Designing an antibody Fv against a protein-tyrosine-phosphatase

A lysine on one strand of the target, a protein-tyrosine-phosphatase, met loops from both chains of the starting antibody Fv. The site also held arginines, a histidine, a serine-rich loop, and loops bearing a tyrosine and another lysine.

Target sequence: MERWFHPSVSGVDAEKLLLERGFDGSFLARLSSSNPGAFTLSVRRGKEVTHIKIQNNGDFFDLYGGEKFATLSELVQYYMENGGQLKEKNGQIIELKQPLICAEPTTER

Starting design: VH: QVQLVESGGGLVKPGGSLRLSCAASGFTINKYDMTWIRQAPGQGLEWVSYIRAGSDNAYYADSVKGRFTISRDNAKNSLFLQMNSLRVEDTAVYYCARDQQQGWLDVWGQGTTVTVSS VL: DIQMTQSPSSLSASVGDRVTITCRASQSVDDDLNWYQQKPGKAPKLLIYAAKYLQSGVPSRFSGSGSGTDFTLTISSLQPEDFATYYCQQDENLENLTFGQGTRLEIK

Computed backbone of the complex, before any changes:
């Protein structure tokens, strides 16, 4: 489950990985490059990749709104199981269908 | 039919106070992050303040911290900016804007003008 | 803060020209880059979000490209109503949004 976390991957690298090795609905989670301690979901939709920011305020994780979760793993599981709840900025639904597995072991925080 | 309308601008002396209002229609203001953006005469856009959906968590540009307070009144479906200790450099058109999702400012009001001069 | 630098600061072009405006971020903002058009005396209007997607109602002559630190807004065939100032804005850091300084486009 935590194998979807790519601690060493930038947003540009995430796009390349998802376009090269993924399919529609492939996703990964990574560290934010600009906001230390924050996370980002990178999700492939067709031939495009979108990035969705994850808030971590010490008390909970969310997508800057929506359901609140105690852990990042719970957030990811929720959106994998509840297709249609995740939307990108243009209102299109994004589904977390399959994780892109990190070759290195992930570390849950 | 989504709309934002600002009001409360005017002429004020340095050190004075003003309270700006932003009335929302066509959507529930508490469900979106809301922001104030200002534009000094002949200048570009400058972010002023941001308030999170469903909460009182607010963020401010360094230039206004301690002087400005953003707030929301859900019963009036309105956003406010309380501006204290005003300075000449606060002279600007003030816009309120809706953050559709994660920084996408998709709805803007028409702006209200604040002039700070002696 | 993430600094956004637009180029050029102003330009003049003729109706029908292809126009490009660039925006450079001081650090990577992934695709979290939006473009706004502002006409004199009016509020800004969202044109492009997430670097490349057109907001509803925006003419197809507008397009955006780029990721990371370098972004481009293109108008493929300039129209008289495109006289305006254009701003880029990053939203990678939602707790401190920043705008470019603007590019004023004048129609000859």
């Amino acid at each position: 489950m935590e194998r979807w976390f790519h601690p060493s991957v930038s947003g540009v690298d995430a796009e390349k990985l998802l376009l090269e090795r993924g399919f529609d609905g492939s996703f990964l989670a990574r560290l934010s490059s600009s906001n230390p301690g924050a996370f980002t979901l990178s999700v492939r939709r067709g031939k495009e990749v979108t990035h969705i920011k994850i808030q971590n305020n010490g008390d909970f994780f969310d997508l800057y709104g929506g359901e609140k979760f105690a852990t990042l793993s719970e957030l990811v599981q929720y959106y994998m199981e509840n297709g249609g709840q995740l939307k990108e900025k243009n209102g299109q639904i994004i589904e977390l269908k399959q994780p892109l597995i990190c070759a290195e072991p992930t570390t849950e925080r | 039919q989504v709309q934002l309308v600002e009001s409360g601008g005017g002429l004020v002396k340095p050190g004075g106070s003003l309270r700006l209002s932003c009335a929302a229609s066509g959507f529930t203001i508490n469900k979106y992050d809301m922001t104030w953006i200002r534009q000094a005469p002949g200048q570009g856009l400058e972010w002023v303040s941001y308030i999170r959906a469903g909460s009182d968590n607010a963020y401010y540009a360094d230039s206004v911290k301690g002087r400005f307070t953003i707030s929301r009144d859900n019963a009036k479906n309105s956003l406010f900016l309380q501006m204290n200790s005003l300075r000449v450099e606060d002279t600007a058109v003030y816009y309120c804007a809706r953050d559709q999702q994660q920084g996408w400012l998709d709805v803007w009001g028409q702006g209200t003008t604040v002039t700070v001069s002696s | 803060d993430i600094q956004m630098t637009q180029s050029p600061s102003s330009l003049s072009a003729s109706v029908g020209d292809r126009v490009t405006i660039t925006c450079r971020a001081s650090q990577s903002v992934d695709d979290d880059l939006n473009w706004y058009q502002q006409k004199p005396g009016k509020a800004p209007k969202l044109l492009i979000y997430a670097a490349k997607y057109l907001q509803s109602g925006v003419p197809s002559r507008f397009s955006g490209s780029g990721s990371g630190t370098d972004f481009t807004l293109t108008i493929s065939s300039l129209q008289p109503e495109d006289f305006a100032t254009y701003y880029c804005q990053q939203d990678e850091n939602l707790e401190n949004l920043t705008f470019g300084q603007g590019t004023r486009l004048e129609i000859k």

All structures and binding effects were computed, not measured. H: and L: mark the binder's heavy and light chains, and residues without a prefix belong to the target. Numbering is sequential along each chain. Each mutant was made from, and compared with, the best design so far, called the baseline.

The first mutation was L:D30N in CDR-L1, where the aspartate formed a salt bridge with R30 and lay against H51. For the binder in complex with the target, this was predicted to reduce affinity. The mutant could not be placed reliably on the target. Asparagine has aspartate's size without its charge, so losing the ion pair probably contributed.

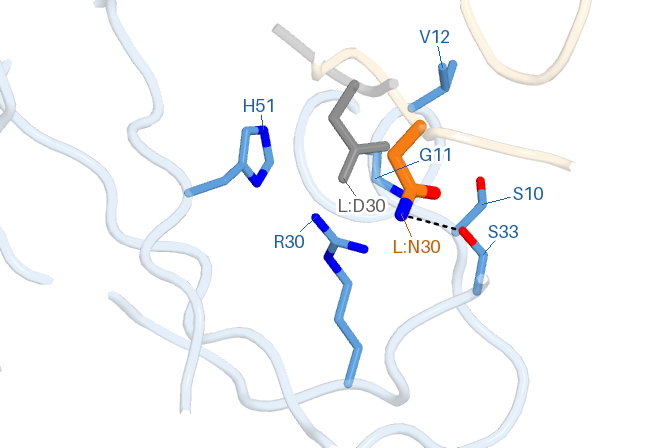
L:D30N near R30, S33 and H51, with the old side chain gray, the new one orange and target residues blue. Dashes in these pictures mark polar contacts in a single prediction; only those that persist from model to model count as bonds in the text.

H:Q101E+L:N34Y changed a CDR-H3 glutamine that grazed K87, E88 and K89, and a CDR-L1 asparagine with no stable target contact. The predicted consequence was weaker binding. No dependable complex emerged, and the sparse original contacts did not explain the loss.

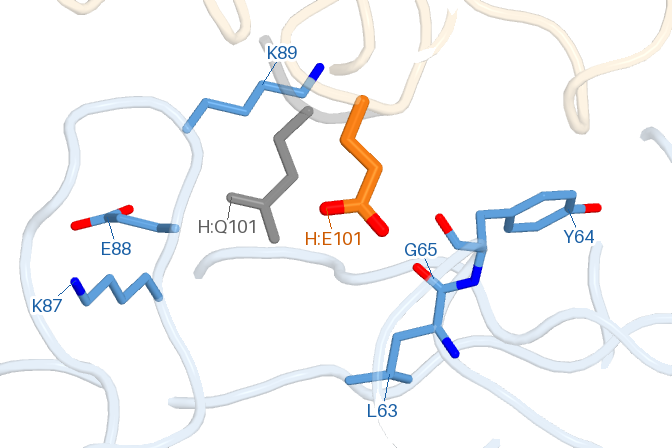
H:Q101E laid onto the baseline pose, near K87, E88 and K89.

L:Y49N+L:D91I replaced a framework tyrosine resting on K89 and N90, and a CDR-L3 aspartate that held K53 through a salt bridge and a backbone hydrogen bond. The mutant showed reduced predicted binding. Its position on the target was uncertain. Losing the aromatic ring or placing a branched hydrocarbon beside K53 could each have been responsible.

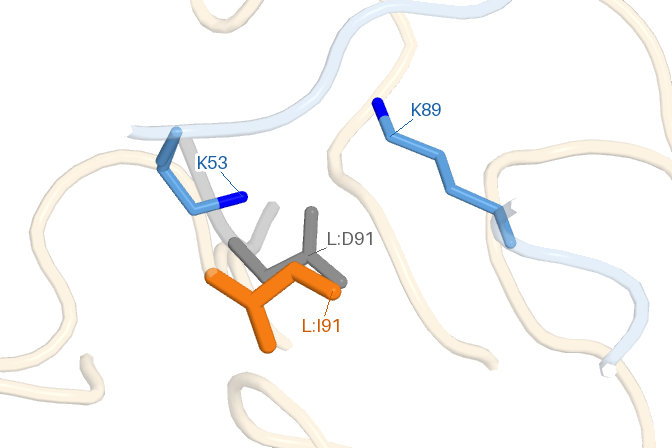
L:D91I with K53 and K89.

L:D30W+L:D91G removed aspartates paired with R30 and K53, respectively. This was computed to be an affinity-reducing change, and it yielded no trustworthy structure. Tryptophan is bulky and uncharged, while glycine can loosen a loop, but their effects could not be separated.

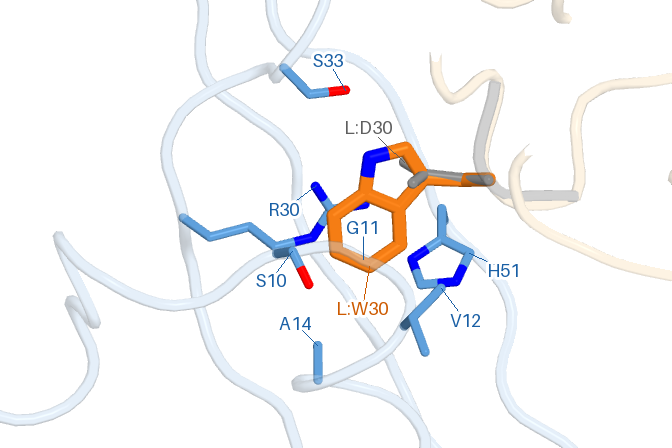
L:D30W laid onto the baseline pose, near V12, R30 and H51.

H:R52F altered the CDR-H2 arginine that leaned on Y64. Predicted binding held about level, and the baseline was kept. The phenylalanine also lay against Y64. Both a guanidinium group and a phenyl ring can offer a flat face to tyrosine, which may explain the tolerance.

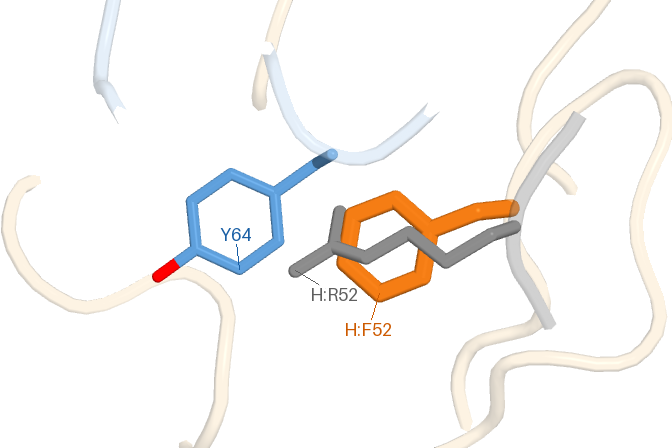
H:R52F beside Y64, with the old binder laid onto the new pose.

L:N93S shortened a CDR-L3 residue in light contact with S34 and N35. The mutant showed weaker modelled binding, with no well-defined pose. So faint a contact did not account for the result, though the asparagine may have helped shape its own loop.

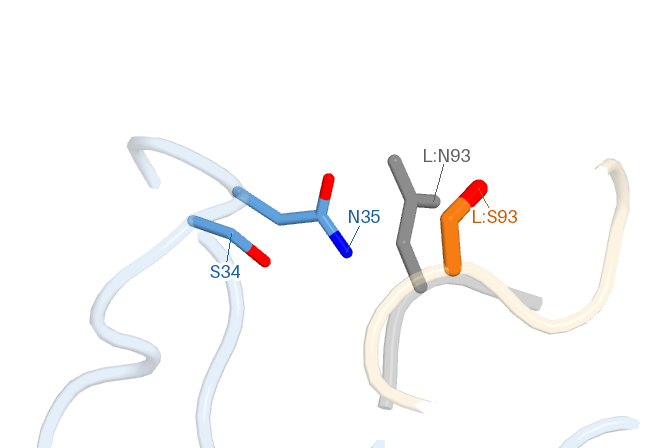
L:N93S with S34 and N35.

H:R52H+L:Y49M exchanged the arginine beside Y64 and the tyrosine against K89 and N90. Together, the mutations were predicted to lower affinity, and the new contacts could not be assigned. The earlier tolerance of phenylalanine at H:52 cast some suspicion on L:Y49M, but histidine is smaller and more polar and need not have behaved alike.

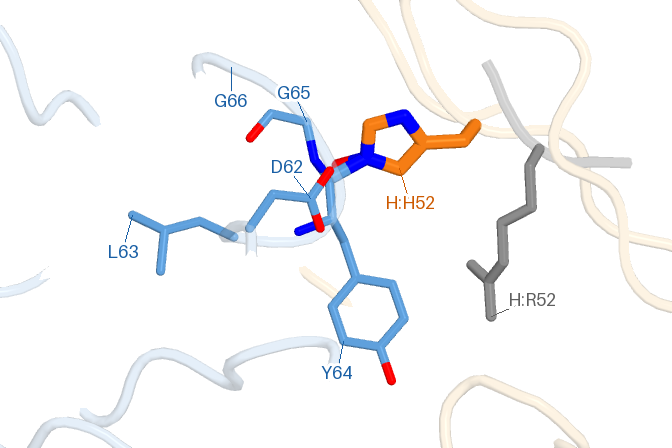
H:R52H near L63, Y64 and G65.

L:D30N+L:Y49M combined mutations at the partner of R30 and at that same tyrosine. Computed binding worsened, again without a reliable complex. Because L:D30N had been unfavorable alone, this mutant said little about the methionine.

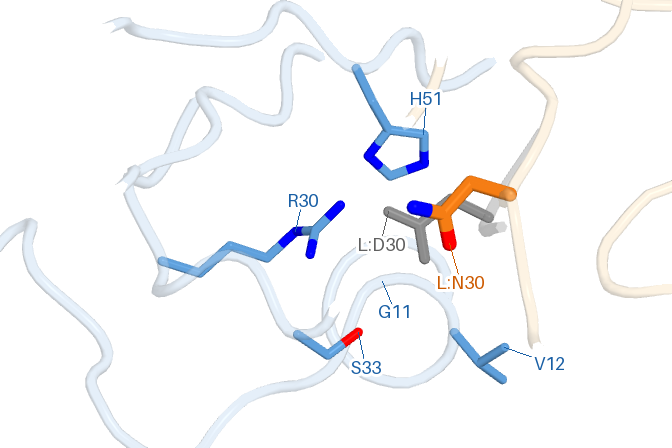
L:D30N near V12, R30 and H51.

L:D91N+L:L94I changed two CDR-L3 residues, the aspartate paired with K53 and a leucine touching K53 and Y64. The mutant showed improved predicted binding and became the baseline. L:N91 gave up the salt bridge but kept its backbone hydrogen bond to K53, while L:I94 retained both of the leucine's partners. The pose shifted, bringing H:Q101 and H:W104 against E88 and H:Q102 against I52, and taking L:D30 off H51. A charge at L:91 was thus dispensable here. The gain may have come from reseating CDR-H3, but neither mutation could be credited alone.

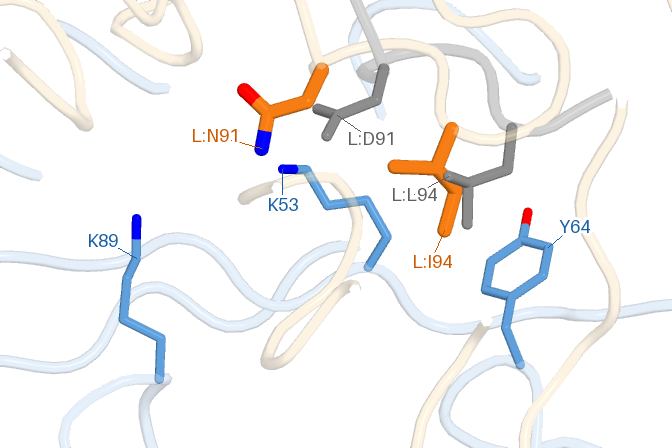
L:D91N+L:L94I with K53, Y64 and K89.

H:Q102L+L:D30S involved both chains. The CDR-H3 glutamine had touched I52 and K53 and hydrogen-bonded to the K53 backbone. The aspartate had paired with R30, touched G11 and hydrogen-bonded to S33. This was predicted to be a strongly affinity-reducing change, and no credible pose was found. Leucine's side chain cannot form hydrogen bonds and serine cannot form a salt bridge, so two polar anchors may have gone at once.

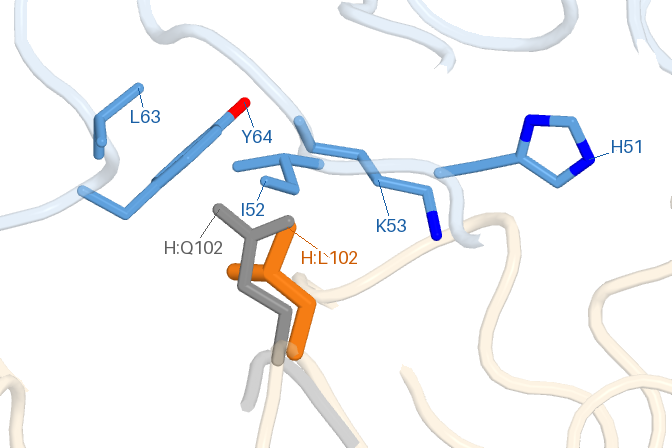
H:Q102L laid onto the baseline pose, near I52, K53, L63 and Y64.

L:D30E lengthened the acid beside G11, R30 and S33 by one methylene group. Modelled binding worsened. The glutamate still paired with R30, but touched S33 without the hydrogen bond. Elsewhere, H:D33 gained a salt bridge with K89, while H:W104 left E88 and L:S67 left V12. Taken with L:D30N, this suggested that the position needed both the charge and the short reach of aspartate.

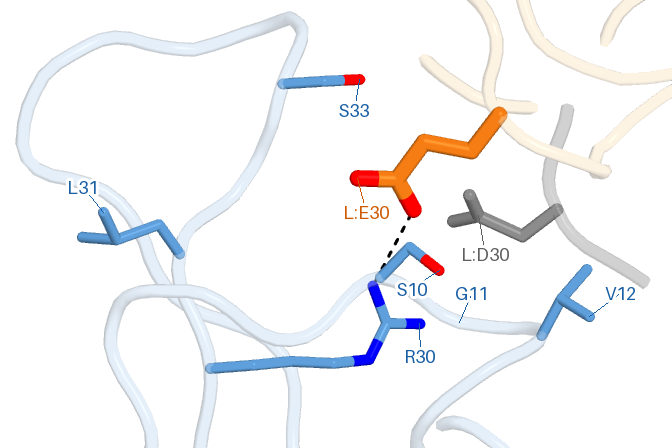
L:D30E near G11, R30 and S33.

H:Q101D+L:E92G replaced the glutamine against E88 and a CDR-L3 glutamate that lay along S33 and S34, hydrogen-bonding to both. The mutant showed greatly improved predicted binding, and both mutations were carried forward. H:D101 made no lasting target contact, and L:G92 bonded to S34 through its backbone. In the shifted pose, L:I2 met S34, L:Q27 bonded to the S33 backbone, and H:W104 left E88. H:Q102 reached Y64, giving up I52 and its bond to the K53 backbone. Removing the glutamate side chain may have let the light chain settle along the serine loop, although an indirect effect of H:Q101D remained possible.

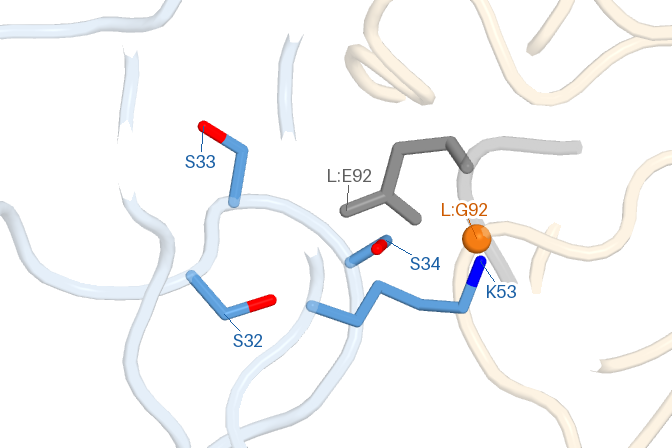
L:E92G with S32, S33, S34 and K53.

L:S28G trimmed a CDR-L1 serine that only brushed S33 and S34. It was computed to enhance affinity and joined the baseline. The glycine backbone hydrogen-bonded to S33, and framework L:S67 gained a hydrogen bond to E15. Glycine's conformational freedom probably helped the main chain approach the target loop.

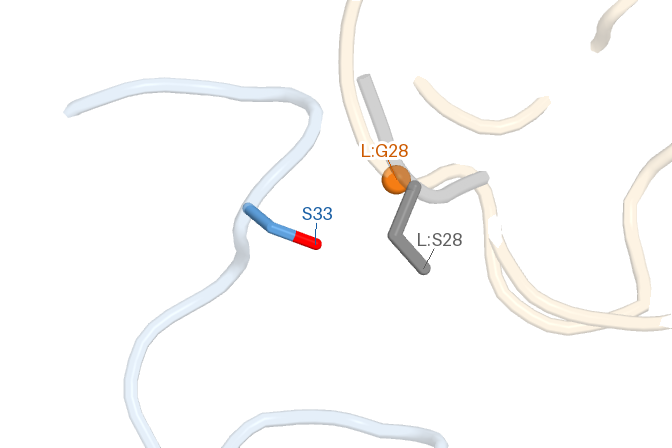
L:S28G beside S33.

L:D31E+L:Y49D changed a CDR-L1 aspartate that lay against K89 in a salt bridge, and the framework tyrosine, by then only skimming K89 and N90. Predicted binding fell sharply. L:E31 sat near the like-charged E15, L:D49 found no steady partner, and H:Q102 lost its contacts with K53, L63 and Y64. Trading an ion pair for repulsion was a plausible cause, despite contacts gained elsewhere, but losing the tyrosine may also have mattered.

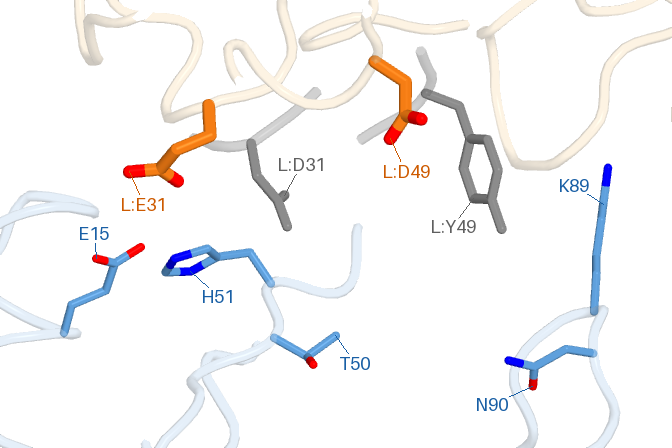
L:D31E+L:Y49D near E15, K89 and N90.

L:D31V+L:A50D replaced the same aspartate and a CDR-L2 alanine that also touched K89. The mutant showed greatly reduced computed binding. L:V31 rested on V12, and L:D50 scarcely reached H51. As the pose moved, H:Y32 and H:D33 took up contact with K89, but H:Q102 lost L63 and Y64, and L:I2 lost S34. Disturbing the light chain's hold on K89 may have unseated the wider interface.

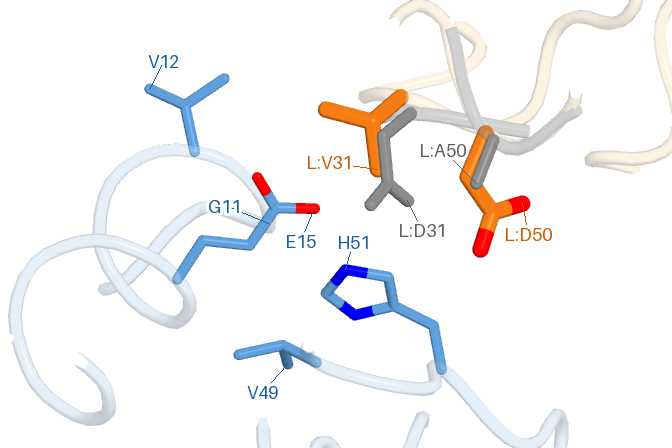
L:D31V+L:A50D near V12, E15 and H51, with the old binder laid onto the new pose.

The best design overall was H:Q101D+L:S28G+L:D91N+L:E92G+L:L94I. Its interface was modelled with confidence, and its predicted binding was far better than that of the starting design.

Final design: VH: QVQLVESGGGLVKPGGSLRLSCAASGFTINKYDMTWIRQAPGQGLEWVSYIRAGSDNAYYADSVKGRFTISRDNAKNSLFLQMNSLRVEDTAVYYCARDQDQGWLDVWGQGTTVTVSS VL: DIQMTQSPSSLSASVGDRVTITCRASQGVDDDLNWYQQKPGKAPKLLIYAAKYLQSGVPSRFSGSGSGTDFTLTISSLQPEDFATYYCQQNGNIENLTFGQGTRLEIK

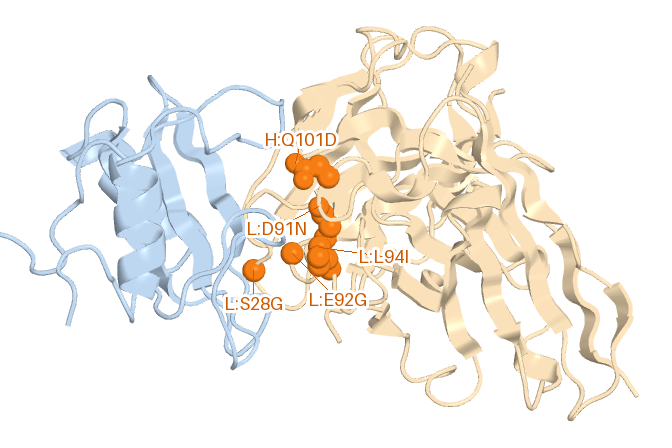
The final complex, with the target pale blue, the binder pale orange and side chains that differ from the start as orange spheres.

Against this target, the predictions favored short acids in CDR-L1 facing the basic residues: L:D30 for R30, L:D31 for K89, and L:D32 for both K53 and K89. Along the serine loop they favored backbone hydrogen bonds from glycines at L:28 and L:92, although only L:S28G was tested alone. Around K53 and Y64, the preferred design used neutral amides at L:91 and H:102 and a branched hydrophobic side chain at L:94, while H:52 accepted arginine or phenylalanine in the starting design.

The predictions argued against neutralizing or lengthening L:D30, and against shortening L:N93 to serine. With less certainty, because the mutations came in pairs, they also discouraged placing a longer acid near E15 or replacing L:D31, L:Y49, L:A50 or H:Q102. Although the site was rich in positive charge, they favored well-placed acids over simply having more of them.